Biochemist: Which surface of the target, a bacterial Rrf2 family transcriptional regulator, does this 85-residue minibinder cover?

The target sequence is MVLNIGTMRLTKKAEYAIRAMIALGRAGDQPVTIQRIATSQGLPKKFLEQILLALKAQGLVESHAGPHGGYRLARPTESISLADILNAVGDRLASRAGKRSRSSTGSSTLETLLEDIRRCVSAKTRQISLAQLCENSTTEKQVEELMWYI

The starting binder is DAEYFYEIGEDILEGMKEELLELAKNPKQKEKALKFYDKAAKRFKKELDEVIEELENGKLEDAQVFLKLMDKMDEILDEFEEEIQ

Backbone model:
């Protein structure tokens, strides 16, 4: 078994959401403009706009109007899990309902093993806090390390 | 606004081409990635039209449109990854 399932790739929407949340977590209580997030994280501004709306809809960020406005976290970094971020954008890694629930052509033992592996990955995302993600030296290093463990 | 999401769709196509080429590990796989992209881009453009129609018919909200388009791109990337296994 290549147990790490090198076929399970982090989606781009998940990557963008994680990078945006790290940028906001490192800014503390100060609102950050979309442009500053996009520039600092190397993200397309239009994509970031939609990502932030999805995060806001799930209560992870809040928007502030005015010349000093922007986005900031709605909760402390310790209270936000990687799973919360993934769920907010509908990412498959945090899903409880497996996408392959209707596959019946393979061995039931193999299907059970694959489901157990996916559940372990999902459980791991609930154990990783945004605070932990913010503690590393760079956002790029943090994303690379996450992809290595997944 | 449909125009806004068509622009997003074009940006997704460009990113998809880059991602396909990054998944390819040798020159033979890079050639496969480019051929795969030609067919996948046509498929994605058709799916983009369908998603925009759902938006215009009130069946989708703006935030759902972007996430749905990104899901379609990731499905295409998954298919290529499986093909080169």
């Amino acid at each position: 078994m290549v147990l790490n399932i090198g076929t399970m790739r982090l989606t781009k929407k998940a990557e963008y959401a994680i990078r945006a949340m790290i940028a906001l977590g490192r800014a503390g209580d100060q609102p950050v403009t979309i442009q500053r997030i996009a520039t600092s994280q190397g993200l397309p501004k239009k994509f970031l706009e939609q990502i932030l709306l999805a995060l806001k809809a799930q209560g992870l960020v809040e928007s502030h109007a005015g010349p000093h406005g922007g986005y900031r976290l709605a909760r402390p970094t310790e209270s936000i899990s990687l799973a919360d971020i993934l769920n907010a954008v509908g990412d498959r890694l945090a899903s409880r309902a497996g996408k392959r629930s209707r596959s019946s052509t393979g061995s039931s033992t193999l299907e059970t093993l694959l489901e157990d592996i996916r559940r372990c990955v999902s459980a791991k995302t609930r154990q990783i806090s945004l605070a932990q993600l913010c503690e590393n030296s760079t956002t790029e290093k943090q994303v690379e390390e996450l992809m290595w463990y997944i | 606004d449909a125009e806004y999401f068509y622009e997003i769709g074009e940006d997704i196509l460009e990113g998809m081409k880059e991602e396909l080429l990054e998944l390819a590990k040798n020159p033979k796989q890079k050639e496969k990635a480019l051929k795969f992209y030609d067919k996948a881009a046509k498929r994605f453009k058709k799916e983009l039209d369908e998603v925009i129609e759902e938006l215009e018919n009130g069946k989708l909200e703006d935030a759902q449109v972007f996430l749905k388009l990104m899901d379609k791109m990731d499905e295409i990337l998954d298919e290529f990854e499986e093909e080169i296994q």

Structural biologist: Binder helices 1 and 3 cover a mostly helical patch. Target Phe47, Ile51 and Val89 offer nonpolar surface beside Gln50, with Arg9, Lys12, Lys13, Lys46 and Arg92 supplying positive charge. All structures and binding effects here are predictions, not experimental findings.

Biochemist: Each mutant carries replacements in the parent sequence, the best binder so far. What would you expect from Met70His+Glu75Met+Asp78Gln+Glu81Trp? Met70 rests against target Lys12 and Lys13, Asp78 pairs with Arg9 and Arg92, Glu81 grazes Thr7 and Arg9, and Glu75 has no regular partner.

Structural biologist: Expect much weaker binding, with no reliable placement on the target. Removing acids near arginines may hurt, but no single replacement can be blamed.

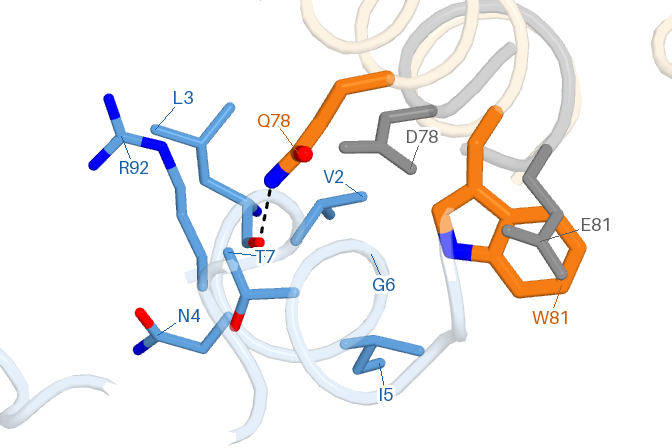
Asp78Gln and Glu81Trp near target Val2 through Thr7 and Arg92, with old side chains gray, new ones orange and target residues blue. Here and below, any dashes link polar atoms that lie close in one sampled model; the text follows the consensus of the predictions, so the two can differ.

Biochemist: Leu77 lies against target Arg9. Tell me whether Leu77Glu affects binding.

Structural biologist: It seems to: predicted binding weakens. Glu77 forms a salt bridge with target Lys12, but binder Asp74 loses its bonds to Arg9. The added acid may disturb existing pairings.

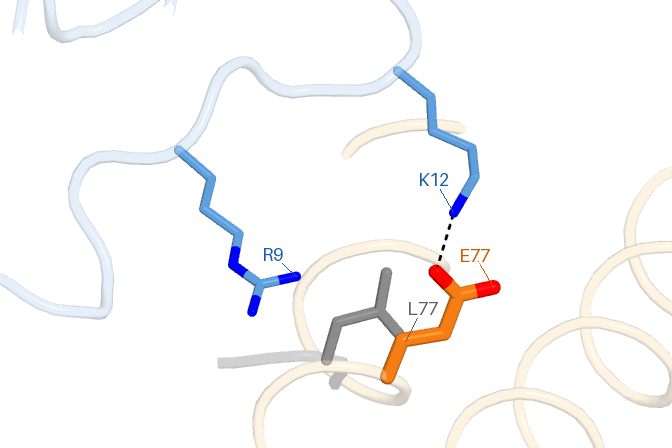
Leu77Glu with target Arg9 and Lys12.

Biochemist: Met73 touches target Lys12. Does Met73Trp make the association less stable?

Structural biologist: Yes, far less stable in the prediction, and the binder's position becomes uncertain. The bulky indole probably lacks room.

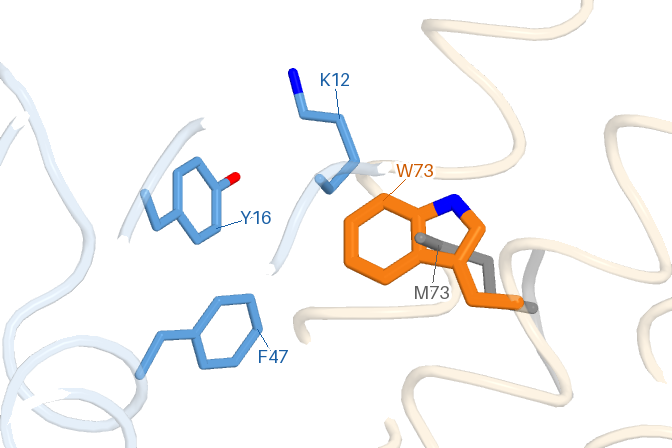
Met73Trp laid onto the parent's pose, with target Lys12, Tyr16 and Phe47.

Biochemist: Leu67 contacts target Val89. Is binding preserved in Leu67Asp?

Structural biologist: No, predicted binding is reduced. Asp67 pairs with target Lys13 but leaves Val89, and a salt bridge apparently cannot make up for that hydrophobic contact.

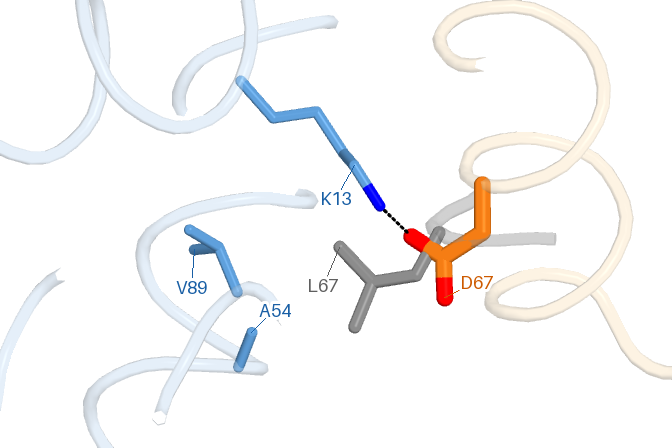
Leu67Asp with target Lys13, Ala54 and Val89.

Biochemist: Asp62 only brushes target Gln50. Compared with the parent sequence, does Asp62Ser improve binding?

Structural biologist: Yes, predicted binding improves, so this mutant becomes the parent sequence. Ser62 also just brushes Gln50, leaving the gain unexplained by contacts. A neutral side chain may be easier to accommodate at the rim.

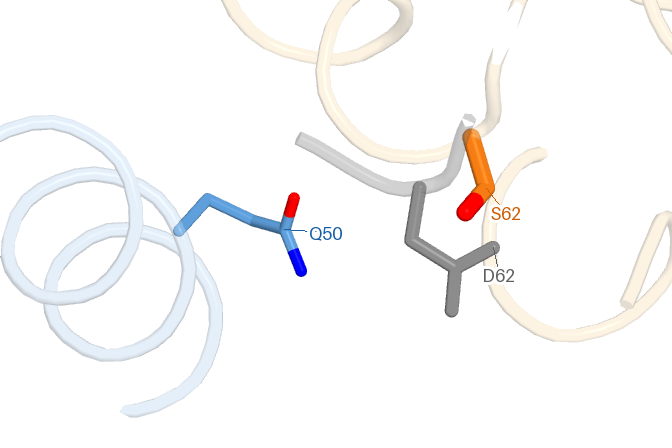
Asp62Ser with target Gln50.

Biochemist: Back at Leu77, beside target Arg9, what would you expect from Leu77Arg?

Structural biologist: Expect weaker binding. Arg77 still touches Arg9 but brings like charges together, and binder Glu19 loses target Lys12. Since glutamate also fares worse, this position may prefer an uncharged side chain.

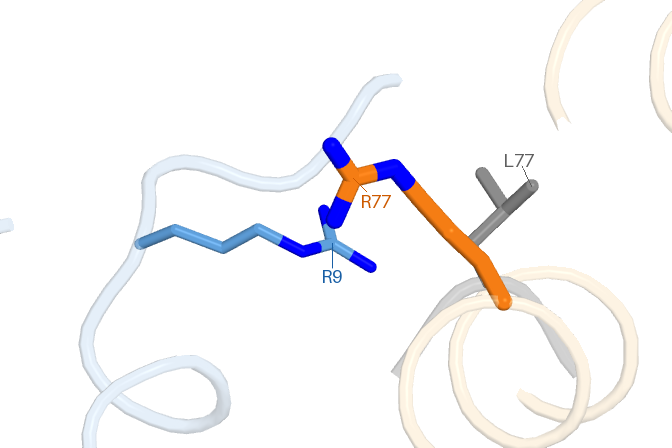
Leu77Arg with target Arg9.

Biochemist: Gly15 has no consistent target contact. Tell me whether Gly15Met affects binding.

Structural biologist: It seems to: predicted binding improves, and Met15 joins the parent sequence. It reaches target Lys12, Tyr16 and Phe47, while binder Ser62 and the Ala63 backbone hydrogen-bond to Gln50. Methionine probably fills empty space, and it also suits a helix better than glycine.

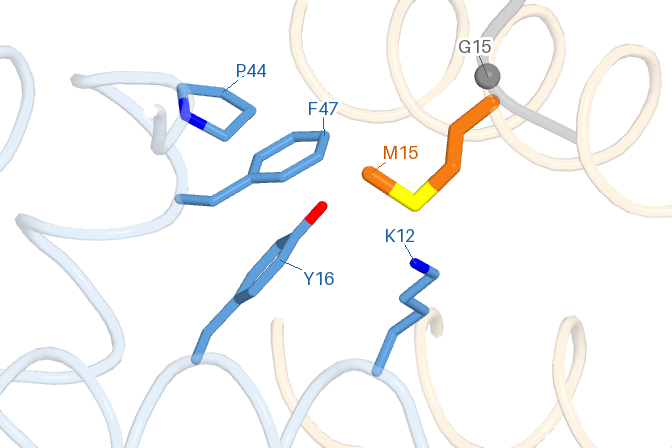
Gly15Met with target Lys12, Tyr16, Pro44 and Phe47.

Biochemist: Asp11 touches target Phe47, Ala63 meets Gln50, Leu53 and Ala54, Leu67 contacts Val89, and Asp71 pairs with Lys13. Does Asp11His+Ala63Val+Leu67Asn+Asp71Pro destabilize the association?

Structural biologist: Yes, the predicted association is far less stable, with no dependable binding arrangement. Proline could disrupt helix 3 and asparagine sacrifices hydrophobic surface, but their effects cannot be separated from the others.

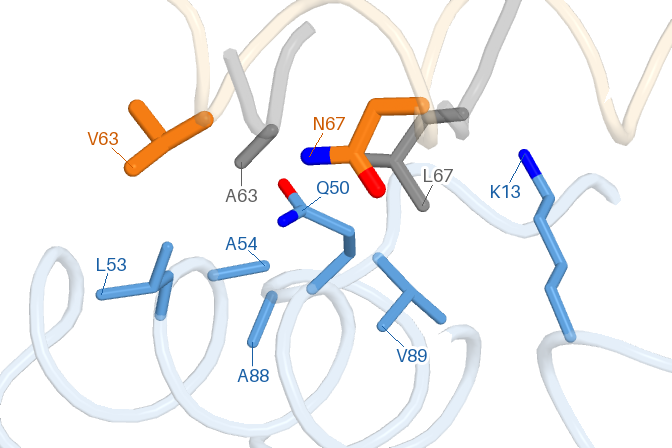
Leu67Asn and Ala63Val laid onto the parent's pose, with target Lys13, Gln50, Leu53, Ala54, Ala88 and Val89.

Biochemist: Phe66 sits against target Phe47, Gln50 and Ile51. Is binding preserved in Phe66Met?

Structural biologist: No, it's predicted to fall. Met66 keeps those neighbors, but binder Ser62 and Ala63 lose their hydrogen bonds to Gln50. A rigid aromatic ring probably fills this site better than a flexible chain.

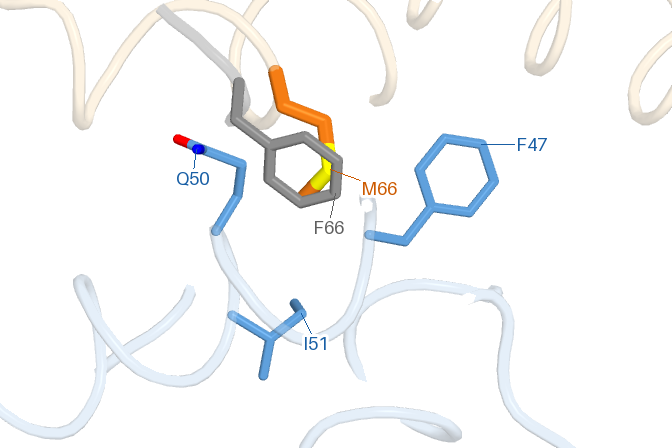
Phe66Met with target Phe47, Gln50 and Ile51.

Biochemist: Returning to Met73, against target Lys12, does Met73Ala improve on the parent sequence?

Structural biologist: No, predicted binding is on a par, so Met73 stays. Ala73 makes no lasting contact, while binder Met70 picks up target Tyr16. The position seems to tolerate shrinking much better than added bulk.

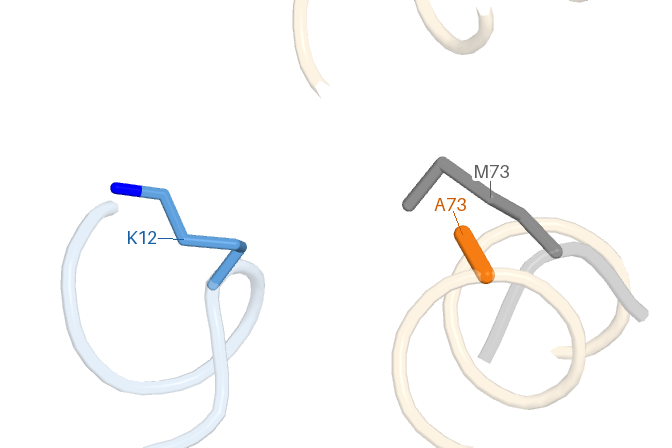
Met73Ala with target Lys12.

Biochemist: Asp78 forms salt bridges with target Arg9 and Arg92. What would you expect from Asp78Glu?

Structural biologist: Expect roughly unchanged binding, so Asp78 remains. Glu78 merely skims Arg9, and binder Asp74 loses its bridge there too. Perhaps retaining negative charge nearby matters more than exact pairing.

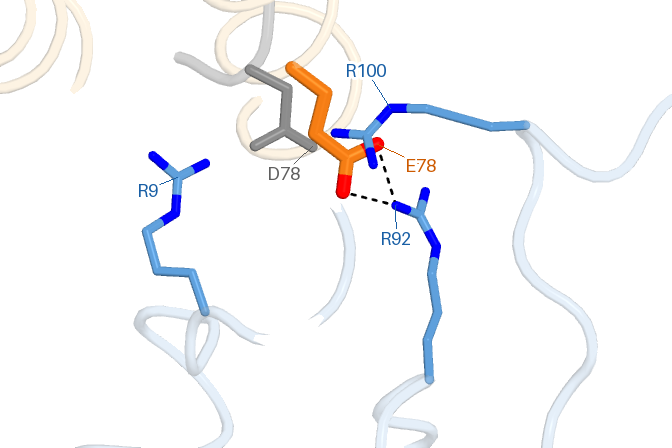
Asp78Glu with target Arg9, Arg92 and Arg100.

Biochemist: Tell me whether Leu67Phe, replacing the leucine against target Val89, affects binding.

Structural biologist: It doesn't appear to in the prediction, and leucine stays. Phe67 touches target Lys13, Gln50, Ile51, Ala54 and Val89, but binder Ser62 and Ala63 lose their bonds to Gln50. The gains and losses may cancel.

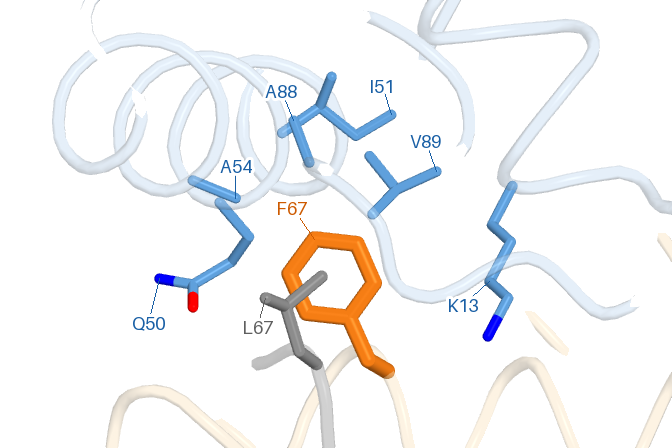
Leu67Phe with target Lys13, Gln50, Ile51, Ala54, Ala88 and Val89.

Biochemist: Phe5 contacts target Gln50, Asp74 bonds to Arg9 and touches Thr11, and Asn57 and Gln85 have no regular partners. Does Phe5Met+Asn57Lys+Asp74Glu+Gln85Asn make the association less stable?

Structural biologist: No, it's predicted to be more stable, and all four enter the parent sequence. Glu74 keeps the Arg9 salt bridge and Thr11 contact, and hydrogen-bonds to the target's Lys12 backbone. Met5 hardly reaches Gln50, Lys57 and Asn85 remain without partners, and binder Asp11 gains a bridge to target Lys46. Glutamate's reach may help, but no mutant isolates it.

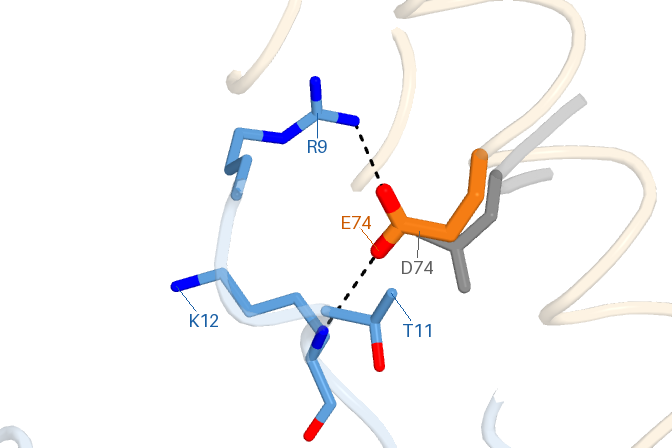
Asp74Glu with target Arg9, Thr11 and Lys12.

Biochemist: Glu19 lies along target Lys12 and forms a salt bridge with it. Is binding preserved in Glu19Tyr?

Structural biologist: No, predicted binding drops sharply. Tyr19 meets target Lys46 instead, and binder Glu81 loses its bridge to Arg9. That suggests the binder shifts once the Lys12 charge pair is gone.

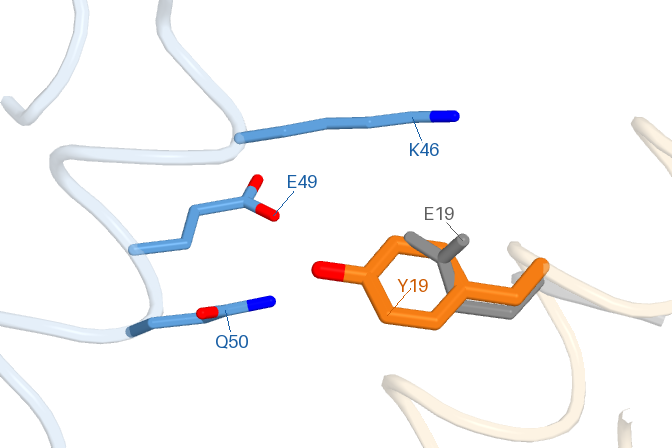
Glu19Tyr, with the parent laid onto the new pose, near target Lys46, Glu49 and Gln50.

Biochemist: Glu82 makes no sustained target contact. Does Glu82Arg improve on the parent sequence?

Structural biologist: No, predicted binding is comparable, and Glu82 stays. Arg82 finds no partner either, which probably explains why reversing the charge matters little.

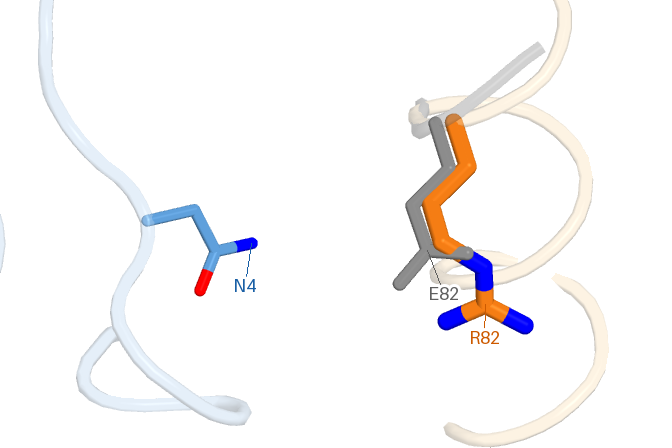
Glu82Arg with target Asn4.

Biochemist: Ile12 rests on target Phe47. What would you expect from Ile12Trp?

Structural biologist: Expect much weaker binding, with no trustworthy placement. Tryptophan is probably too large for the space beside Phe47.

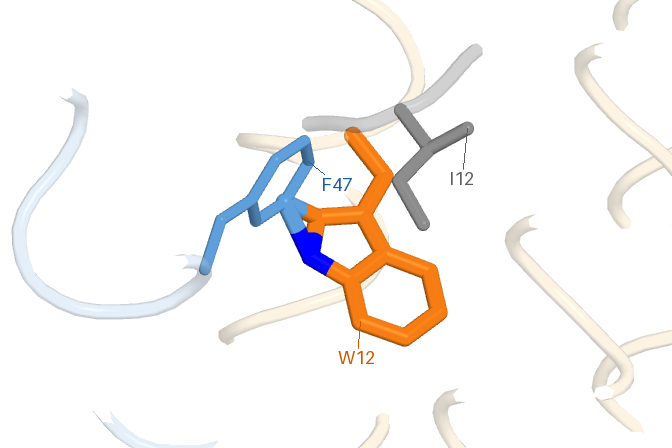
Ile12Trp with target Phe47.

Biochemist: Which design comes out best overall?

Structural biologist: The one carrying Asp62Ser, Gly15Met and Phe5Met+Asn57Lys+Asp74Glu+Gln85Asn. Its interface is confidently modelled, and its predicted binding is far better than the starting binder's.

Its sequence is DAEYMYEIGEDILEMMKEELLELAKNPKQKEKALKFYDKAAKRFKKELDEVIEELEKGKLESAQVFLKLMDKMEEILDEFEEEIN

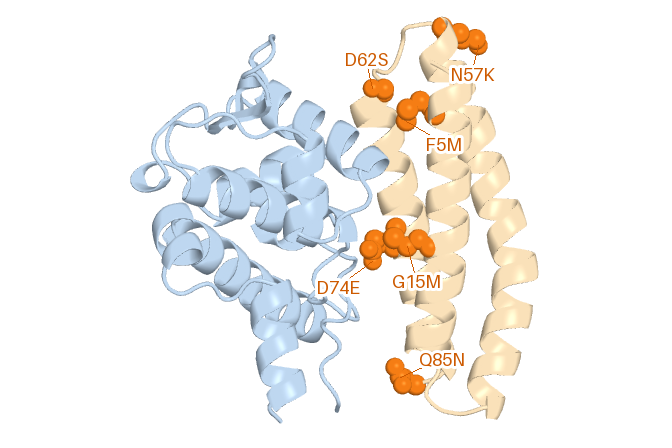
The final complex, with the target pale blue, the binder pale orange and side chains that differ from the start as orange spheres.

Biochemist: What does this target want from a binder?

Structural biologist: The predictions favor a closely fitted hydrophobic center. Binder Ile8, Ile12, Met15 and Phe66 surround target Phe47, with the aromatic ring preferred to methionine at 66. Position 67 suits leucine or phenylalanine against target Val89, and Met70 covers the target's Lys12 and Lys13. Small Ser62 and the Ala63 backbone hydrogen-bond to target Gln50.

Around that center, they favor binder acids facing the target's positive charges: Glu19 at Lys12, Glu7 and Asp11 at Lys46, Asp71 at Lys13, and Glu74, Asp78 and Glu81 at Arg9. Glu19 looks especially important, whereas 78 accepts either acid and several of the others are never changed alone.

They disfavor tryptophan at binder positions 12 and 73, tyrosine at 19, aspartate at 67 and either charge at 77. Even on this basic surface, a new salt bridge is not predicted to pay when it displaces a useful nonpolar contact.